Antibody Fv variants against a Paenibacillaceae nitrile hydratase alpha/thiocyanate hydrolase gamma domain-containing protein

Target sequence, possibly a single domain of the protein: MSINQMHMNQIVQRAWEDATFKEKLLADPKAAIKELLGISIPDHIQLTTIEEKLNQYVLVLPPNPSEVVKDTPVAKKGVWH

Starting Fv, with heavy (H:) and light (L:) chains each numbered sequentially: VH: QVQLVQSGAEVKKPGSSVKVSCKASGGSIKKLLISWVRQAPGQGLEWMGWIFPASRATNYAQKFQGRVIITADESSNTAYMELNSLKSEDTAVYYCAKKEIDPLDILFGNNLGALDIWGQGTMVTVSS VL: DIVLTQTPLSLPVSLGDQASISCRSSQSLLDSDDDNTLHWYLQKPGQSPKLLIYKISNRASGVPDRFSGSGSGTDFTLKISRVEAEDLGVYFCSQESDDDTITFGAGTKLELK

Predicted structure:
Amino acid sequence: MSINQMHMNQIVQRAWEDATFKEKLLADPKAAIKELLGISIPDHIQLTTIEEKLNQYVLVLPPNPSEVVKDTPVAKKGVWH
Amino acid sequence: QVQLVQSGAEVKKPGSSVKVSCKASGGSIKKLLISWVRQAPGQGLEWMGWIFPASRATNYAQKFQGRVIITADESSNTAYMELNSLKSEDTAVYYCAKKEIDPLDILFGNNLGALDIWGQGTMVTVSS
Amino acid sequence: DIVLTQTPLSLPVSLGDQASISCRSSQSLLDSDDDNTLHWYLQKPGQSPKLLIYKISNRASGVPDRFSGSGSGTDFTLKISRVEAEDLGVYFCSQESDDDTITFGAGTKLELK
């Protein structure tokens, strides 16, 4: 199991067990992750948490390849479900 | 720049355990992914496992699963590797080494990078 | 498990020679859109390993430009354009798997003829 999978499992498990943590995770995921795992995500990074719900679908649009620059994050595997 | 300083050489009997320390200086161990790698005399490198101290996540090579315990103490800025049930074939130099770490890679990444800083090594001799 | 096979195991050279070291993986190391997981280390006699090349072709800080790495998929090469005395030692390739485990090649000893 990769370290990012281990961390995702910890986040998800805690959110299932603790409704207060789940609310923090949805509202301010960086702060919730720092509280749980001690991991600090840089201020310039935007992190969005979406709770899966029945009949809800998320369409993720990649950036236009003609506009990609070297320092633009590649979002190909950055969405967790 | 981070530096890793390891504990001194040890001589052990078969069946005993050894615990090697790896103290970081020049940076917090919480920002590091620490691997342990060993090298038997005249042989190649063998990865044993890693720890990410901030989250306490660990992973061990299958060969060492059940015999190795990797820990960290954030207050002393030190990682440890304990190897149990020692045999003569465990005679080796034990290294700690760290990776460059991006917080995004720890959560979302595909590749954690190379071992960029190594400790000086700790010789462990297992003999009767 | 991924196996890394290095050739040759011993490479005798004269100073000033070009040297070429091969690392072959049992499986393709390009399984994503990101960088490869193939790295090179040098262990000089009596020293700890030191990072030389990361992600196939990127020189680590302070590594001279006479070192270059190349390859893709299963076949990787480290080249030294002009061997100097400080380059002698054992060269290891390594890779990281999808579960963040590490394997090393057996090493190639670069030594004087």
């Amino acid at each position: 199991m990769s370290i990012n999978q281990m961390h995702m499992n910890q986040i998800v498990q805690r959110a299932w067990e603790d409704a207060t943590f789940k609310e923090k995770l949805l509202a301010d995921p960086k702060a919730a992750i720092k509280e749980l795992l001690g991991i600090s995500i840089p201020d310039h990074i935007q992190l969005t948490t979406i709770e899966e719900k029945l009949n809800q679908y998320v369409l993720v649009l990649p950036p236009n390849p003609s506009e990609v620059v070297k320092d633009t994050p590649v979002a190909k595997k950055g969405v967790w479900h | 720049q981070v530096q890793l300083v390891q504990s001194g050489a040890e001589v052990k009997k078969p069946g005993s355990s050894v615990k090697v320390s790896c103290k970081a200086s020049g940076g917090s161990i919480k920002k590091l992914l620490i691997s342990w790698v060993r090298q038997a005399p005249g042989q190649g490198l063998e990865w044993m496992g890693w720890i990410f101290p901030a989250s306490r996540a660990t992973n061990y090579a299958q060969k060492f699963q059940g015999r190795v315990i990797i820990t960290a103490d954030e207050s002393s800025n030190t990682a440890y590797m304990e190897l149990n049930s020692l045999k003569s074939e465990d005679t080796a130099v034990y290294y700690c080494a760290k990776k460059e770490i991006d917080p995004l890679d720890i959560l979302f990444g595909n590749n954690l990078g190379a071992l960029d800083i190594w400790g000086q090594g700790t010789m462990v001799t297992v003999s009767s | 498990d991924i196996v890394l096979t290095q050739t040759p195991l011993s490479l005798p050279v004269s100073l000033g020679d070009q040297a070429s070291i091969s690392c072959r993986s049992s499986q393709s190391l390009l399984d994503s859109d990101d960088d490869n997981t193939l790295h090179w280390y040098l262990q000089k006699p009596g020293q700890s390993p030191k990072l030389l090349i990361y992600k196939i072709s990127n020189r680590a800080s302070g590594v001279p430009d006479r070192f270059s790495g190349s390859g893709s998929g299963t076949d990787f090469t480290l080249k030294i354009s002009r061997v100097e005395a400080e380059d002698l030692g054992v060269y290891f390739c390594s890779q990281e798997s999808d579960d963040d485990t590490i394997t090393f090649g057996a090493g190639t000893k670069l030594e004087l003829k």

All structures and changes in binding described here are computed predictions, and none has been checked by measurement.

Variant 1. H:I106L + H:G109P is predicted to boost binding over the starting design, and becomes the incumbent, the best design so far. Both replacements lie in CDR-H3. H:Leu106 does what the isoleucine did, resting against target Ile3, His7 and Ile39 and keeping a backbone hydrogen bond to His7. H:Gly109 only grazes target Asn4, and the proline extends that light contact to Lys77 and Trp80. Proline restricts the backbone far more than glycine, so it may help hold the loop in its bound shape, but the effects of the two replacements cannot be separated.

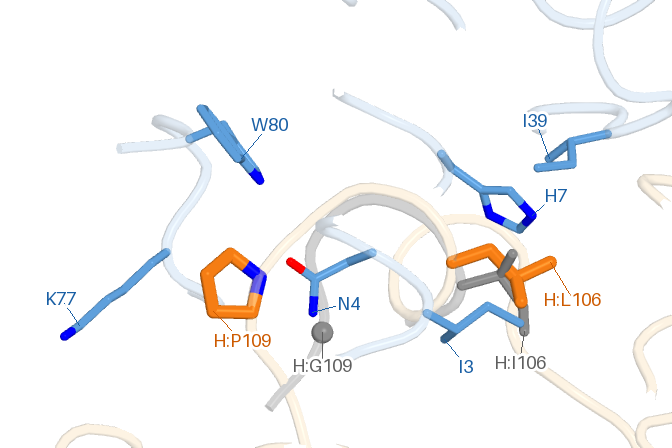
H:I106L + H:G109P with target Ile3, Asn4, His7, Ile39, Lys77 and Trp80, showing old side chains in gray, new ones in orange and target residues in blue. These views use one predicted model apiece and draw its polar contacts as dashes; the text follows the consensus of the predictions, so the two can differ.

Variant 2. H:F108Y + L:D99I is far less likely to bind than the incumbent, by the model, and is dropped. In the incumbent, H:Phe108 of CDR-H3 lies against target Leu47, Gly78 and Trp80, while L:Asp99 of CDR-L3 meets target Met1. The variant cannot be placed reliably on the target, so its new contacts are unknown. A tyrosine hydroxyl could be costly to bury among largely nonpolar neighbours, though exchanging the light-chain carboxylate for a branched hydrocarbon could also be responsible.

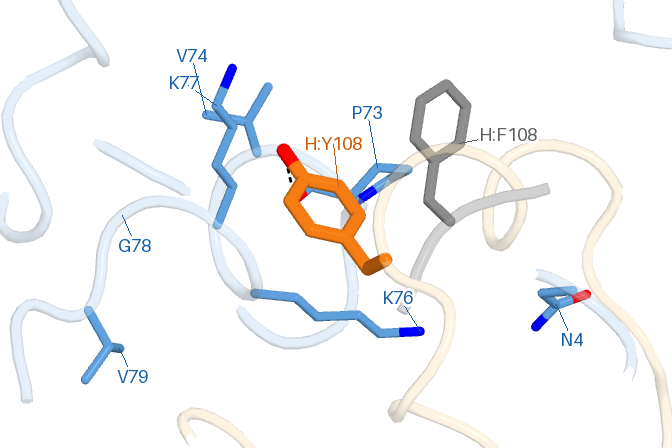
H:F108Y with target Asn4, Pro73, Val74 and the stretch from Lys76 to Val79.

Variant 3. H:L107E is predicted to destabilize the complex severely, and the incumbent stands. H:Leu107, in CDR-H3, sits among target Ile33, Ile39 and Ile41, a hydrophobic patch formed by a helix and the loop that follows it. With glutamate there, no dependable bound arrangement emerges. The likely reason is that a carboxylate must shed water to enter this patch, and isoleucine side chains offer neither a countercharge nor a hydrogen bond in return.

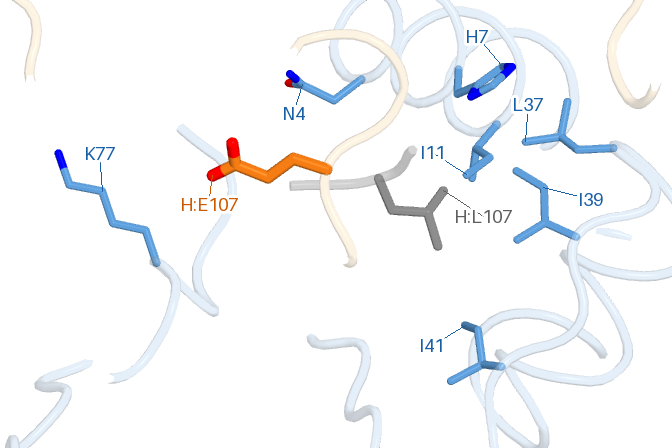
H:L107E laid onto the earlier design's pose, with target Asn4, His7, Ile11, Leu37, Ile39, Ile41 and Lys77.

Variant 4. With H:N59M, the Fv is more likely to bind, by the model, and this design takes over as the incumbent. The CDR-H2 asparagine rests against target Met6, whereas H:Met59 brushes both Met1 and Met6. Elsewhere, H:Asp102 gains a contact with target Lys76. A flexible nonpolar side chain may suit the two target methionines better than an amide does, but the new contacts at this position are too faint to explain the gain convincingly.

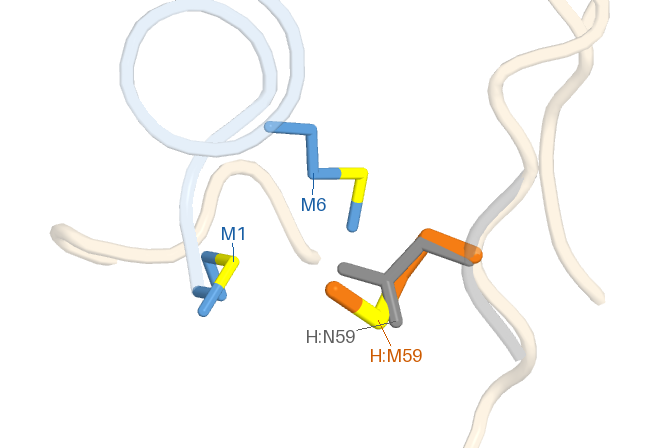
H:N59M with target Met1 and Met6.

Variant 5. H:F108R is predicted to diminish binding sharply and is not kept. The incumbent's phenylalanine ring nestles against target Leu47, Gly78, Val79 and Trp80, while the arginine only skims Asn4 and Val79. The losses spread along CDR-H3: H:Asp105 gives up its salt bridge to target Lys76, H:Asp102 leaves the same lysine, and H:Leu107 parts from target Ile39. This suggests that the ring anchors the surrounding loop, and that a flexible, charged side chain cannot fill the same nonpolar site.

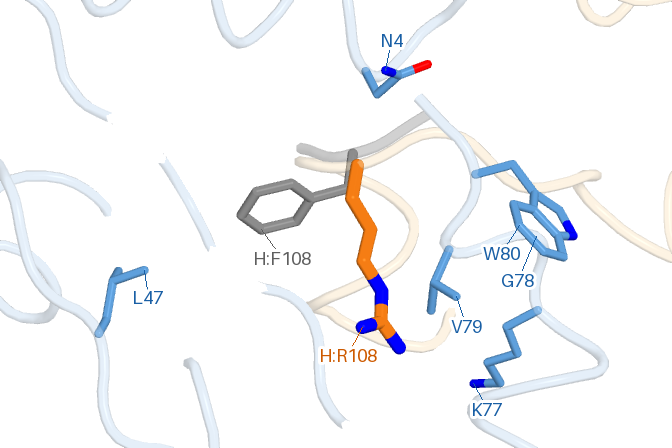
H:F108R with target Asn4, Leu47, Lys77, Gly78, Val79 and Trp80.

Variant 6. H:P103D is predicted to destabilize the complex, so the incumbent is retained. H:Pro103, in CDR-H3, makes only glancing contact with target Ile39 and Ser40. The aspartate sits more firmly against both and adds a hydrogen bond to the Ser40 backbone, while H:Ala54 loses target Gly38 and H:Asp102 loses target Lys76. Closer local contact therefore need not mean a better design. Proline may matter for shaping the loop, or the new hydrogen bond may fail to repay the cost of placing a charge beside target Ile39.

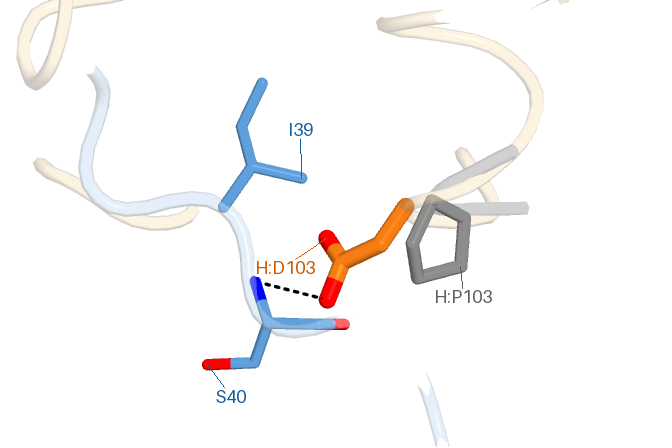
H:P103D with target Ile39 and Ser40.

Variant 7. By the model, H:M59N + H:P103D is less likely to bind than the incumbent, and neither replacement is carried forward. The restored H:Asn59 settles against target Met6 again, in place of methionine's light contact with Met1 and Met6. H:Asp103 once more lies closer than proline to target Ile39 and Ser40, now without the hydrogen bond. The contacts of H:Ala54 with target Gly38 and H:Asp102 with target Lys76 again disappear. Designs carrying this aspartate thus fall short with either residue at H:59.

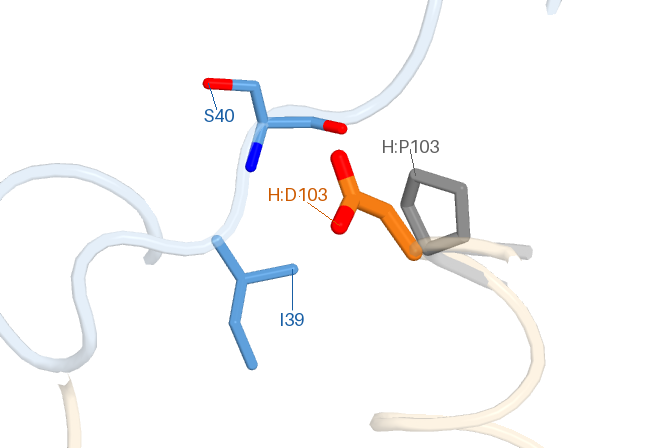
The H:P103D replacement of this pair, with target Ile39 and Ser40.

Variant 8. H:P109H + H:L112P, both in CDR-H3, is predicted to diminish binding and is set aside. H:His109 trades proline's contact with target Trp80 for a backbone hydrogen bond to target Asn4. H:Leu112 leans on target Ile3, but proline there finds no lasting partner. H:Pro103 gains target Pro42, while H:Phe52, H:Ala54 and H:Asp102 lose target Ile39, Gly38 and Lys76, respectively. Removing one proline and introducing another may reshape the loop as well as uncover target Ile3, although neither replacement can be blamed alone.

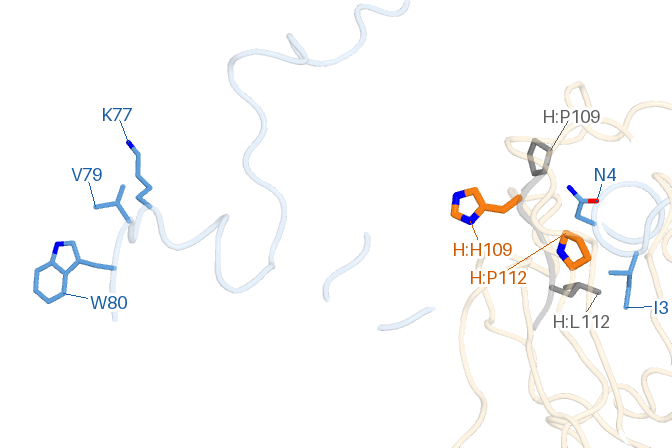
H:P109H + H:L112P with target Ile3, Asn4, Lys77, Val79 and Trp80.

Variant 9. H:K31N leaves predicted binding about the same, and the incumbent stays. H:Lys31, in CDR-H1, has no persistent contact with the target, and the asparagine just reaches target Gly38. The position appears peripheral, which would explain why losing its charge matters little. H:Asp102 separates from target Lys76 here too, without evident cost, so that loss is a weak explanation for the earlier setbacks.

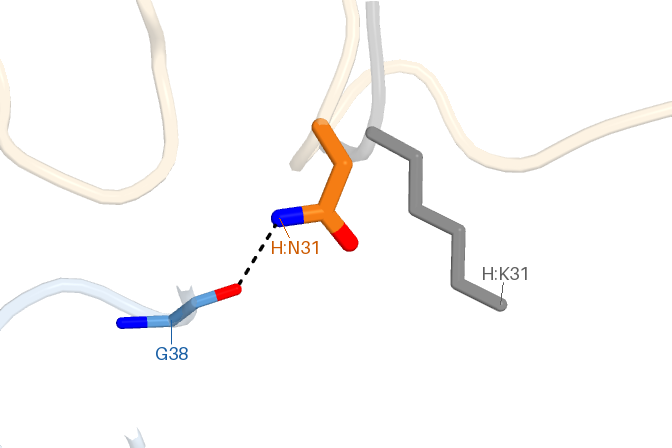
H:K31N with target Gly38.

Variant 10. The replacement H:F52Y makes the Fv less likely to bind, by the model, and is rejected. H:Phe52, in CDR-H2, spans target Ile3, His7 and Ile39, bridging the N-terminal helix and a loop. Tyrosine retains only Ile3. In addition, H:Trp50 loses target Met6 and H:Asp102 loses target Lys76. Since the side chains differ only by a hydroxyl, a reasonable inference is that the site lacks room or a polar partner for that group, forcing the ring to shift.

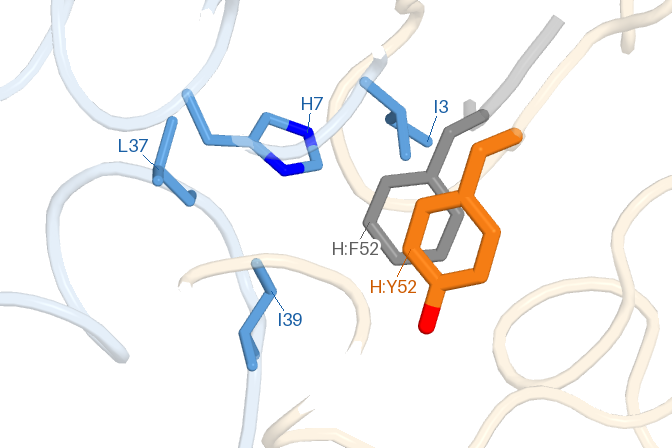
H:F52Y with target Ile3, His7, Leu37 and Ile39.

Variant 11. H:A54V + H:P103L is predicted to destabilize the complex greatly, leaving the incumbent in place. In CDR-H2, H:Val54 meets target Gly38 just as alanine does. In CDR-H3, H:Leu103 grazes target Ser40 and Pro42, where proline grazes Ile39 and Ser40. These small differences do not account for so large a decline. Crowding by the branched valine is possible, as is a loss of loop rigidity, which would fit the two variants with aspartate at H:103.

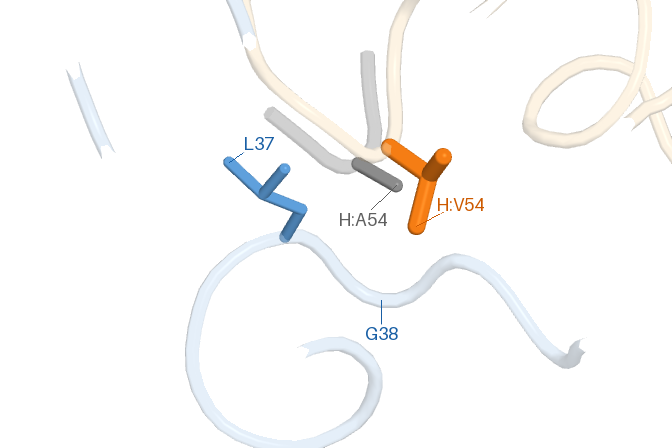
H:A54V with target Leu37 and Gly38.

Variant 12. For H:L112D + L:D34N, the prediction is strongly diminished binding, and the pair is discarded. H:Asp112 lacks the leucine's contact with target Ile3, and H:Ala57 loses Ile3 as well. Position L:34, in CDR-L1, has no consistent target contact as either aspartate or asparagine. Elsewhere H:Pro103 gains target Pro42 and H:Asp102 loses target Lys76. Reduced hydrophobic cover for target Ile3 is a plausible cause and agrees with variant 8, but neither variant changes H:Leu112 alone.

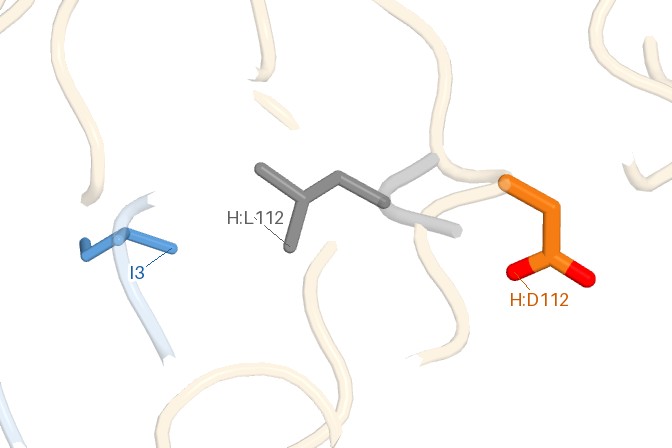
H:L112D with target Ile3.

Variant 13. H:F108E is much less likely to bind, by the model, so the incumbent keeps its phenylalanine. The replacement removes the ring that lies against target Leu47, Gly78, Val79 and Trp80, and the resulting complex is too uncertain to assign contacts. Target Lys76 and Lys77 belong to the same loop as Trp80, yet an acid brings no benefit. With both arginine and glutamate faring badly, the site appears to need nonpolar bulk more than a charge of either sign.

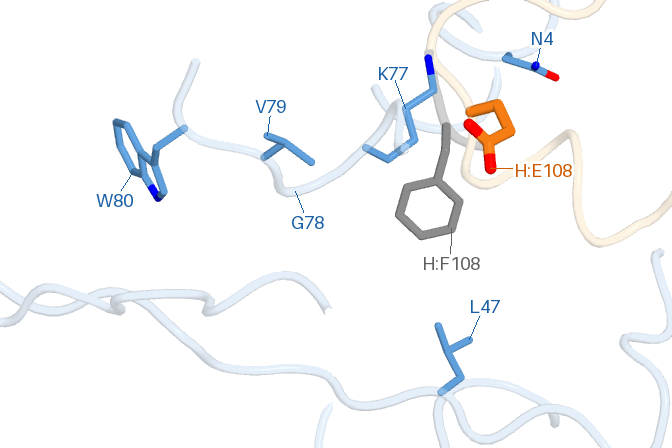
H:F108E with target Asn4, Leu47, Lys77, Gly78, Val79 and Trp80.

Variant 14. H:L106M is predicted to leave the complex about as stable as before and is not adopted. Methionine reproduces leucine's contacts with target Ile3, His7 and Ile39, including the backbone hydrogen bond to His7. Isoleucine makes these too, so the position seems tolerant of different aliphatic shapes. H:Trp50, H:Ala54 and H:Asp102 lose target Met6, Gly38 and Lys76, respectively, which suggests that none of those contacts is decisive.

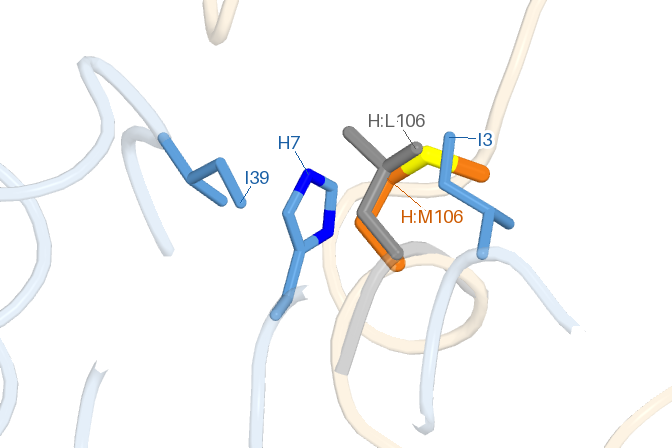
H:L106M with target Ile3, His7 and Ile39.

Variant 15. H:N110G is predicted to stabilize the complex and becomes the incumbent. H:Asn110, in CDR-H3, lies against target Lys76 and Lys77 and hydrogen-bonds to the Lys77 backbone, whereas glycine keeps only a faint contact with Lys77. Its neighbours change partners: H:Asp105 moves its salt bridge from target Lys76 to Lys77, H:Phe108 gains contact with Lys77, and H:Asp102 leaves Lys76. Removing the side chain may give target Lys77 room to settle against the aspartate and the ring, outweighing the lost hydrogen bond.

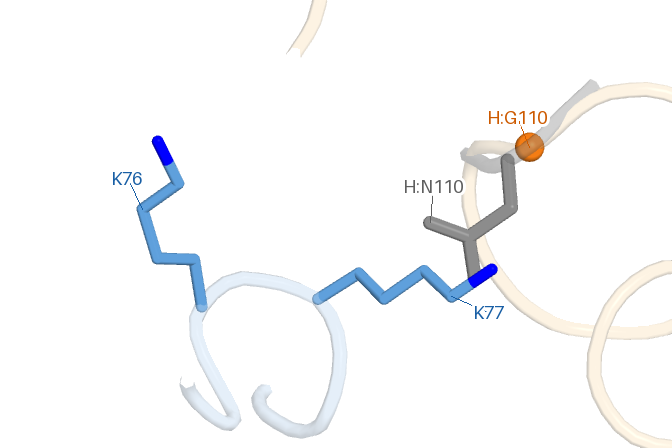
H:N110G with target Lys76 and Lys77.

The best design overall is variant 15, which carries H:N59M + H:I106L + H:G109P + H:N110G and an unchanged light chain. By the model it is far more likely to bind than the starting Fv, and its interface is predicted with confidence.

Final sequence: VH: QVQLVQSGAEVKKPGSSVKVSCKASGGSIKKLLISWVRQAPGQGLEWMGWIFPASRATMYAQKFQGRVIITADESSNTAYMELNSLKSEDTAVYYCAKKEIDPLDLLFPGNLGALDIWGQGTMVTVSS VL: DIVLTQTPLSLPVSLGDQASISCRSSQSLLDSDDDNTLHWYLQKPGQSPKLLIYKISNRASGVPDRFSGSGSGTDFTLKISRVEAEDLGVYFCSQESDDDTITFGAGTKLELK

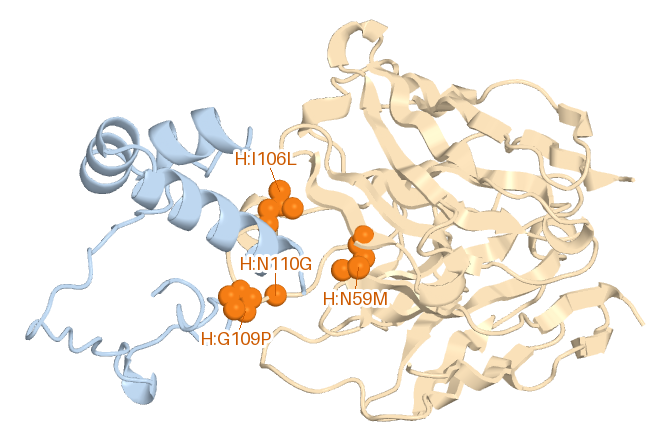
The whole final complex, with the target in pale blue, the binder in pale orange and the side chains that differ from the start as orange spheres.

For this target, the predictions favor a mainly hydrophobic interface carried by CDR-H2 and CDR-H3. Target Ile3 is surrounded by H:Trp50, H:Phe52, H:Ala57, H:Leu106 and H:Leu112. Phenylalanine is preferred to tyrosine at H:52, while leucine and methionine serve about equally at H:106. The patch of target Ile33, Ile39 and Ile41 suits an aliphatic side chain such as H:Leu107, with H:Leu104 alongside on Ile41 and Ile45. Target Leu47, Val79 and Trp80 favor the plain aromatic ring of H:Phe108, and methionine is preferred to asparagine at H:59.

Polar contacts complete the modelled interface, though none of the following is tested by direct removal. H:Ser55 and the H:Leu106 backbone hydrogen-bond to target His7, and L:Asp100 to the backbone of target Ile3. H:Asp105 and L:Asp33 form salt bridges with target Lys77 and Lys76, respectively. The shape of CDR-H3 also appears to count, since the favored design has proline at H:103 and H:109 and glycine at H:110, even though these make little direct contact in the final complex.

The predictions argue most clearly against an acid at H:107, a charge of either sign at H:108, a ring hydroxyl at H:52 and aspartate at H:103. Tyrosine at H:108, valine at H:54, leucine at H:103 and proline or aspartate at H:112 are also suspect, but appear only in paired replacements. An extra hydrogen bond is not enough to recommend a replacement: the favored designs keep the nonpolar contacts at the centre of the interface intact.